The starting design is an 86-residue minibinder that lays its first and third helices against a largely helical surface of its target, a bacterial DUF5659 domain-containing protein. All structures and outcomes here reflect how a structure prediction model sees the interface, and none comes from an experiment.

Target sequence: MVSAARAYEEIVDFLAAGTTPGTLVAFRPSEGTRARVSYLIDREKTDSLSSEERSELDHYLQLEHLMRLAKARARHLMTS

Starting binder: MSKKKYDKKVEKEMLAFLEKLVALFAVGELLKSEKALKKIKKEHRKAVRKLERNGYLEIPSFVAVVDIVSAILDATEKNRKKMAAQ

Computed backbone of the complex, before any changes:
Amino acid sequence: MVSAARAYEEIVDFLAAGTTPGTLVAFRPSEGTRARVSYLIDREKTDSLSSEERSELDHYLQLEHLMRLAKARARHLMTS
Amino acid sequence: MSKKKYDKKVEKEMLAFLEKLVALFAVGELLKSEKALKKIKKEHRKAVRKLERNGYLEIPSFVAVVDIVSAILDATEKNRKKMAAQ
Repeated sequence: MVSAARAYEEIVDFLAAGTTPGTLVAFRPSEGTRARVSYLIDREKTDSLSSEERSELDHYLQLEHLMRLAKARARHLMTS
Repeated sequence: MSKKKYDKKVEKEMLAFLEKLVALFAVGELLKSEKALKKIKKEHRKAVRKLERNGYLEIPSFVAVVDIVSAILDATEKNRKKMAAQ
């Protein structure tokens, strides 16, 4: 079974590996993660998400929001 | 579709929780400082308990945040153990 934890785990592993402000600002999810997210968004547009797919998308969107906040803070640290 | 809208109290608590998460990973201190890791774990437990007491763990976005924080803390502890074993 393809796991929602793959996208979730990539970003978690990145953060847990000990980032620096510069590395955090430069981080981008892998092409595989981005493709999965695009797939889920397309399914949402056609109202076709399963419960598991909806949960996966919700987890990813919350993590993306956290990453945006973290990058903003990292940029601030780099300029002070 | 969700009929429940968060009230403003719930939103403020969610933002405060996210602020703690941002501090958790913005500078990489949790991997280097056992004290910082213990402090964030304690704050996470407090936040989870508060959400539970107010019935907010039925809200999917709060569940997602709790799950994400737990996953980050677990992975950080694993990495600290690897570093300590070297």

From the binder's first helix, Val22 rests on target Leu69, Ala70 and Arg73, and Phe25 on target Leu15 and Leu66, while Leu31 in the following loop meets target Gly18. Along the third helix, Ala64, Asp67 and Ile68 gather around target His59, Ile72 covers target Val12 and Leu15, and Asn79 hydrogen-bonds to the target's backbone. Each mutant carries one swap in the binder and is compared with the incumbent, the best design so far.

## Isoleucine 68 to glutamine

Swapping isoleucine 68 to glutamine is predicted to weaken binding. The isoleucine sits against target Tyr8, His59 and Leu63, whereas the mutant cannot be placed with confidence. A polar amide probably suits this aromatic and aliphatic patch less well than a branched hydrocarbon.

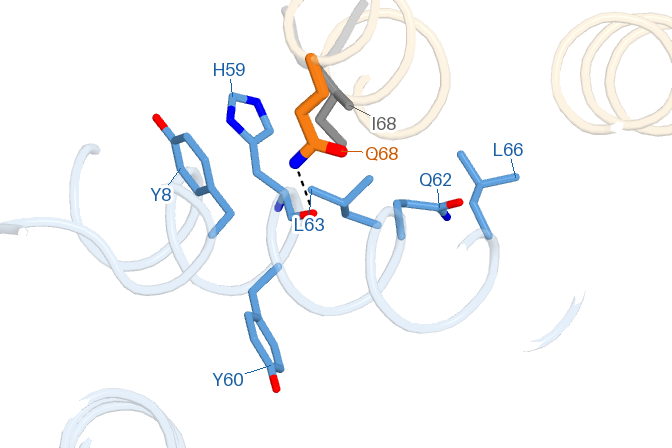
Isoleucine 68 (gray) to glutamine (orange), with target residues in blue, including Tyr8, His59 and Leu63. Only one of the repeated predictions is pictured each time, with dashes for its possible hydrogen bonds; the text goes by what most predictions agree on, which may be fewer bonds.

## Alanine 75 to phenylalanine

With alanine 75 changed to phenylalanine, the modelled interface deteriorates. This third-helix alanine only grazes target Val12 and Ala16. The mutant has no dependable pose, which suggests that the light contact leaves too little room for a ring.

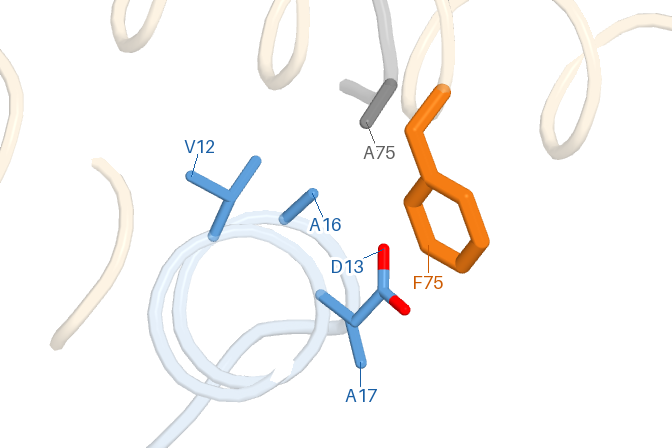
Alanine 75 to phenylalanine, beside target Val12, Asp13, Ala16 and Ala17.

## Glycine 28 to leucine

Changing glycine 28 to leucine weakens predicted binding. The glycine lies in a loop, just brushing target Thr19, and with leucine the binder's placement is uncertain. Glycine allows close approach and unusual backbone angles, and the loop may need either.

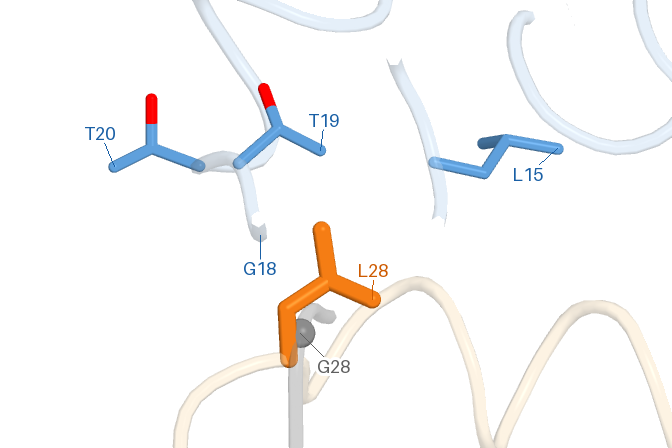
Glycine 28 to leucine, near target Leu15, Gly18, Thr19 and Thr20.

## Asparagine 79 to tyrosine

The swap of asparagine 79 to tyrosine makes the modelled interface deteriorate. Late in the third helix, the asparagine hydrogen-bonds to the backbone of target Ala16. No reliable arrangement emerges for tyrosine, whose hydroxyl probably reaches too far to replace the short amide.

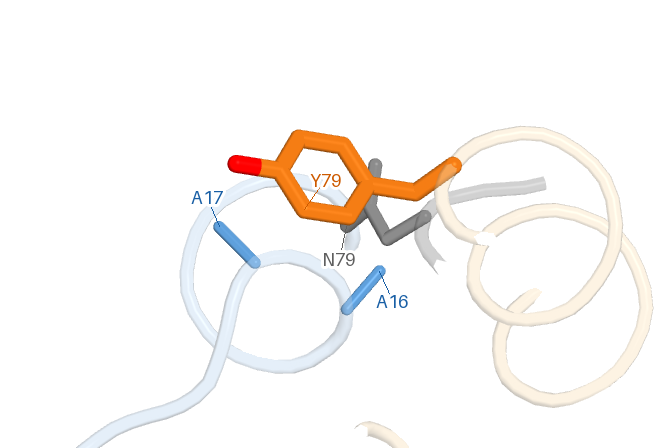
Asparagine 79 to tyrosine, with target Ala16 and Ala17.

## Leucine 21 to arginine

Turning leucine 21 to arginine is predicted to weaken binding. This first-helix leucine has no consistent partner on the target, and the mutant has no trustworthy pose, so the contacts do not explain the result.

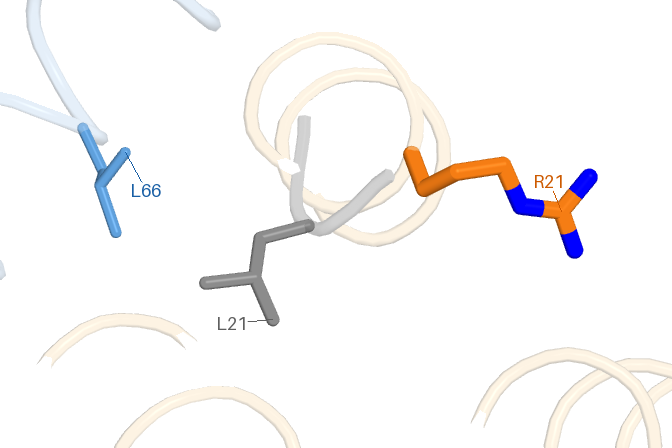
Leucine 21 to arginine, near target Leu66.

## Alanine 75 to tyrosine

When alanine 75 goes to tyrosine, the modelled interface deteriorates. The glancing contact with target Val12 and Ala16 gives way to an uncertain placement. Since phenylalanine also fares worse, bulk is the likelier problem than the hydroxyl.

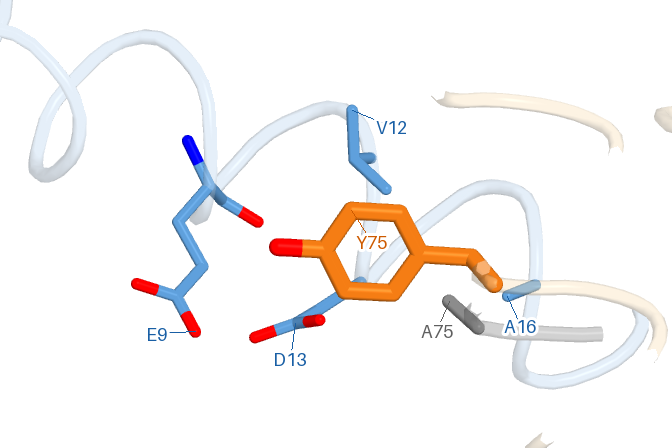
Alanine 75 to tyrosine, laid onto the earlier design's pose beside target Glu9, Val12, Asp13 and Ala16.

## Aspartate 67 to threonine

The aspartate 67 to threonine swap weakens predicted binding. Aspartate both lies against target His59 and hydrogen-bonds to it, while the mutant finds no clear seat. Threonine's short, neutral side chain may be a poor substitute for a carboxylate facing histidine.

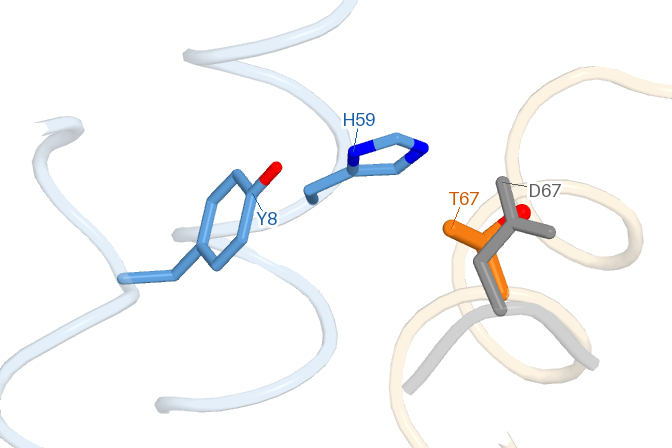
Aspartate 67 to threonine, with target Tyr8 and His59.

## Alanine 64 to glutamine

On changing alanine 64 to glutamine, the modelled interface deteriorates. The alanine's methyl group tucks against target His59 and Gln62. The mutant is not reliably positioned, perhaps because a longer side chain holds the helices apart.

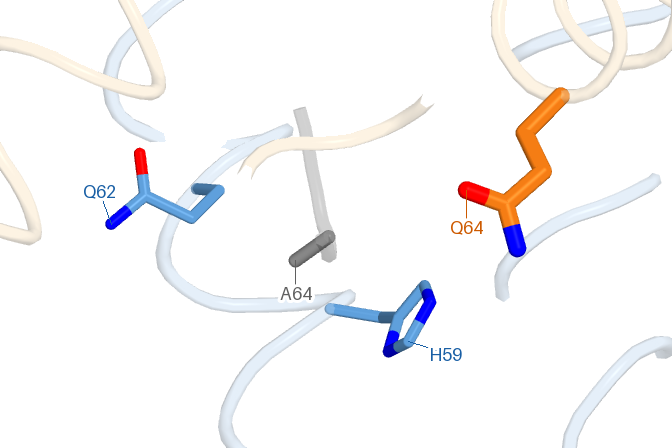
Alanine 64 to glutamine, laid onto the earlier design's pose next to target His59 and Gln62.

## Aspartate 67 to isoleucine

Swapping aspartate 67 to isoleucine is expected to weaken binding. Isoleucine's side chain cannot make the hydrogen bond to target His59, and the mutant's pose is in doubt. Taken with threonine, this suggests a preference for the carboxylate, although both replacements also branch near the backbone, which helices tolerate poorly.

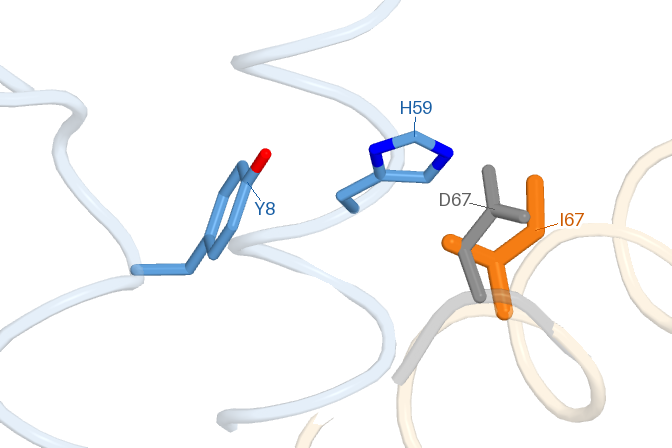
Aspartate 67 to isoleucine, with target Tyr8 and His59.

## Alanine 64 to glutamate

With alanine 64 swapped to glutamate, the modelled interface deteriorates. No convincing arrangement replaces the alanine's fit against target His59 and Gln62. Neutral glutamine also loses, so size seems a better explanation than charge. The starting design remains the incumbent.

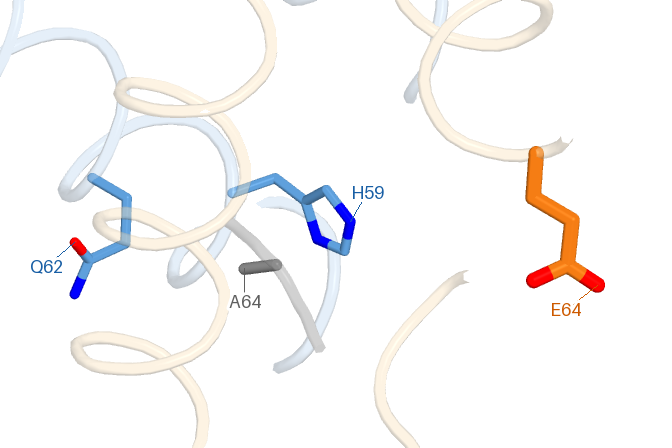
Alanine 64 to glutamate, laid onto the earlier design's pose next to target His59 and Gln62.

## Leucine 18 to arginine

Changing leucine 18 to arginine improves the modelled interface greatly. From the first helix, leucine only skims target Leu66, but arginine hydrogen-bonds to target Gln62 and lies against target Leu69. Its long stem and polar tip appear to suit a spot where nonpolar and polar surfaces adjoin. This mutant becomes the incumbent.

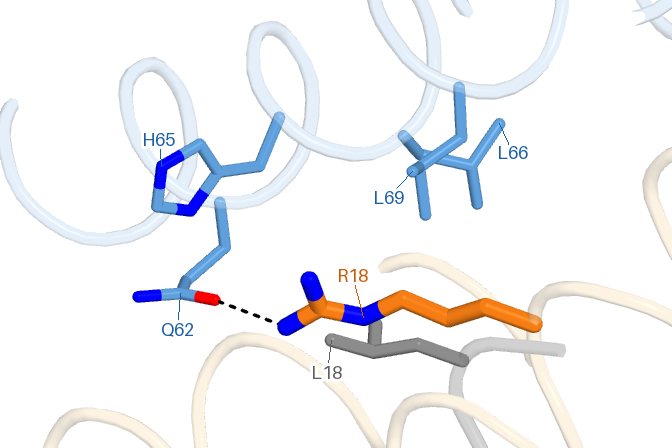
Leucine 18 to arginine, among target Gln62, His65, Leu66 and Leu69.

## Serine 61 to proline

Serine 61 to proline is predicted to weaken binding sharply. The serine, early in the third helix, makes only faint contact with target Gln62, yet the mutant loses any assured placement. Proline's rigid ring may distort the backbone or crowd the target.

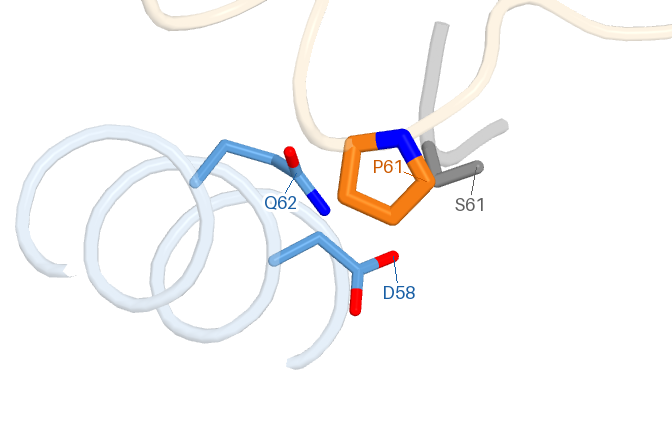
Serine 61 to proline, laid onto the earlier design's pose near target Asp58 and Gln62.

## Valine 22 to alanine

When valine 22 goes to alanine, the modelled interface improves. Alanine keeps the contacts with target Leu69 and Ala70 and gives up target Arg73, which binder Ala23 now meets. Binder Leu21 gains target Leu66, while binder Phe25 loses it and binder Arg18 leaves target Leu69. The smaller side chain plausibly lets the first helix settle more comfortably. Ala22 joins Arg18 in the incumbent.

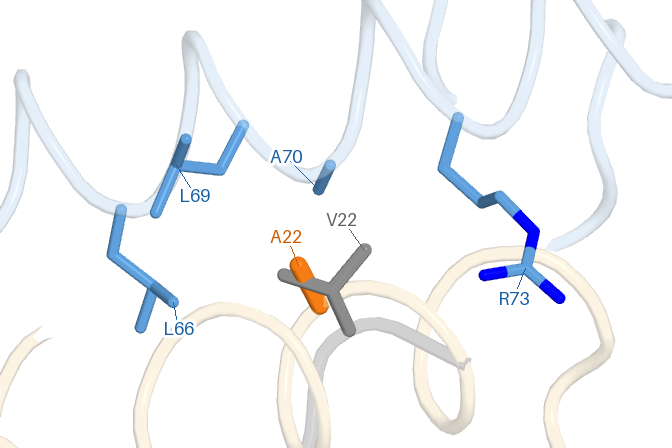
Valine 22 to alanine, against target Leu66, Leu69, Ala70 and Arg73.

## Alanine 26 to asparagine

The swap of alanine 26 to asparagine makes the modelled interface deteriorate badly. In the incumbent, this first-helix alanine nestles against target Arg73 and Ala74, but asparagine holds no lasting contact. Binder Val27 picks up target Leu15 and Ala16, while the binder's loop loses both the backbone hydrogen bond from Gly28 to target Thr19 and the contact from Leu31 to target Gly18. The larger, polar side chain seems to displace the whole segment.

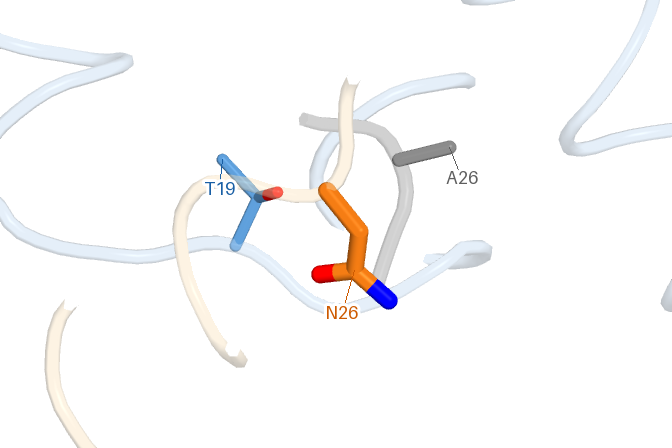
Alanine 26 to asparagine near target Thr19, with the old binder laid onto the new pose.

## Alanine 22 to tryptophan

Changing alanine 22 to tryptophan is predicted to weaken binding greatly. The ring keeps target Ala70 and trades target Leu69 for Leu15 and Leu66. Binder Arg18 also comes to rest on target Leu66 but loses its hydrogen bond to target Gln62, and binder Ala23 and Ala26 both part from target Arg73. Bulk here apparently costs the neighbours their contacts, consistent with alanine outperforming valine.

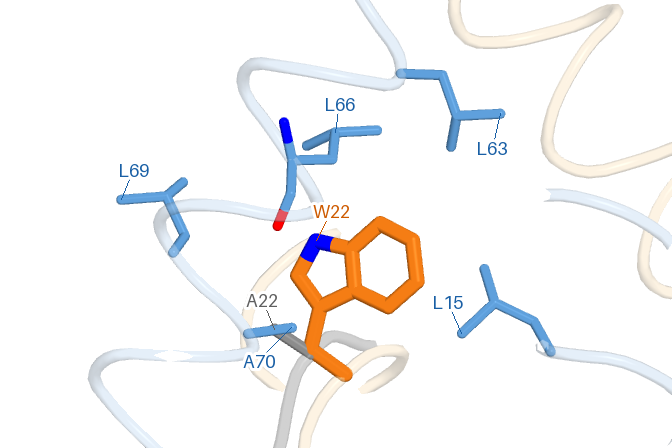
Alanine 22 to tryptophan, among target Leu15, Leu63, Leu66, Leu69 and Ala70.

## Methionine 83 to alanine

With methionine 83 changed to alanine, the modelled interface deteriorates. Neither residue engages the target steadily from the far end of the third helix, so the contacts offer no explanation.

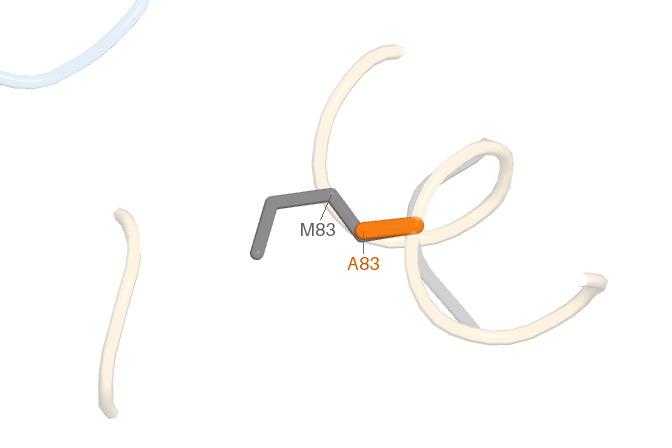
Methionine 83 to alanine, with no target residue close enough to be drawn.

## Phenylalanine 25 to leucine

Swapping phenylalanine 25 to leucine is predicted to strengthen binding. Leucine retains the contact with target Leu15 and the backbone hydrogen bond to target Thr19, and it adds target Leu66. A branched side chain probably fits between the two target leucines better than a flat ring. The swap is kept.

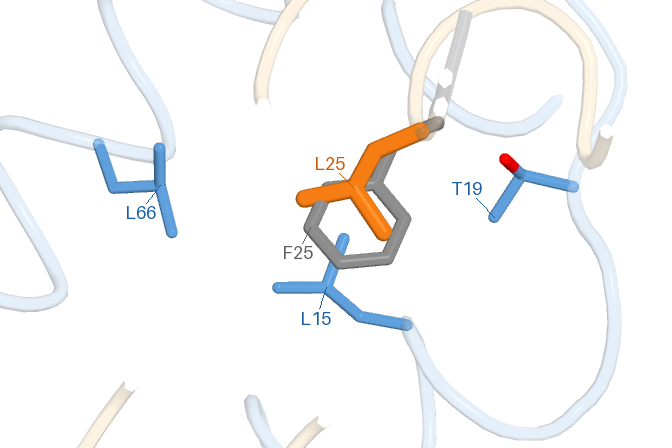
Phenylalanine 25 to leucine, with target Leu15, Thr19 and Leu66.

## What the target favors

The best design of the series combines Arg18, Ala22 and Leu25. Its modelled interface is confidently placed and far better than that of the starting design.

Final binder: MSKKKYDKKVEKEMLAFREKLAALLAVGELLKSEKALKKIKKEHRKAVRKLERNGYLEIPSFVAVVDIVSAILDATEKNRKKMAAQ

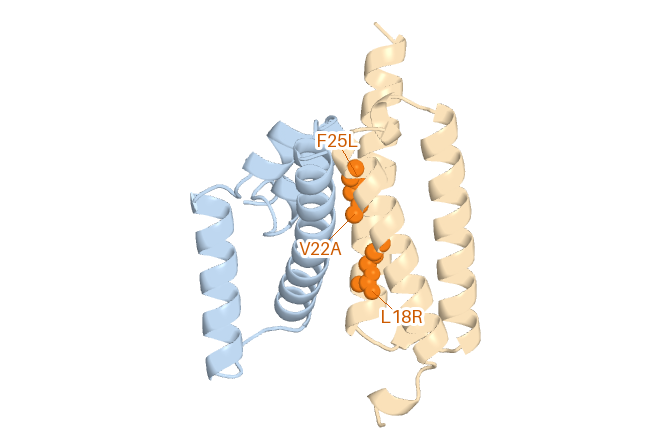
The final complex, with the target pale blue, the binder pale orange and the side chains that differ from the start as orange spheres.

On the binder's first helix, the predictions favor arginine at 18 to hydrogen-bond with target Gln62, leucines at 21 and 25 against target Leu66, with the latter also reaching target Leu15, and alanines at 22 and 26 along the target's stretch from Leu69 to Ala74. In the loop, they favor glycine at 28, its backbone paired with that of target Thr19.

On the third helix, they favor a small residue at 64, aspartate at 67 and a nonpolar residue at 68, all around target His59, with alanine at 75 and asparagine at 79 near target Ala16. Binder Leu31 and Ile72 also sit in the interface, though no mutant tests them, and methionine is preferred to alanine at 83 despite its lack of steady contact.

The predictions argue against bulk at binder positions 22, 26, 28, 64 and 75, against arginine at 21, glutamine at 68 and proline at 61, and against giving up the short hydrogen-bonding side chains at 67 and 79.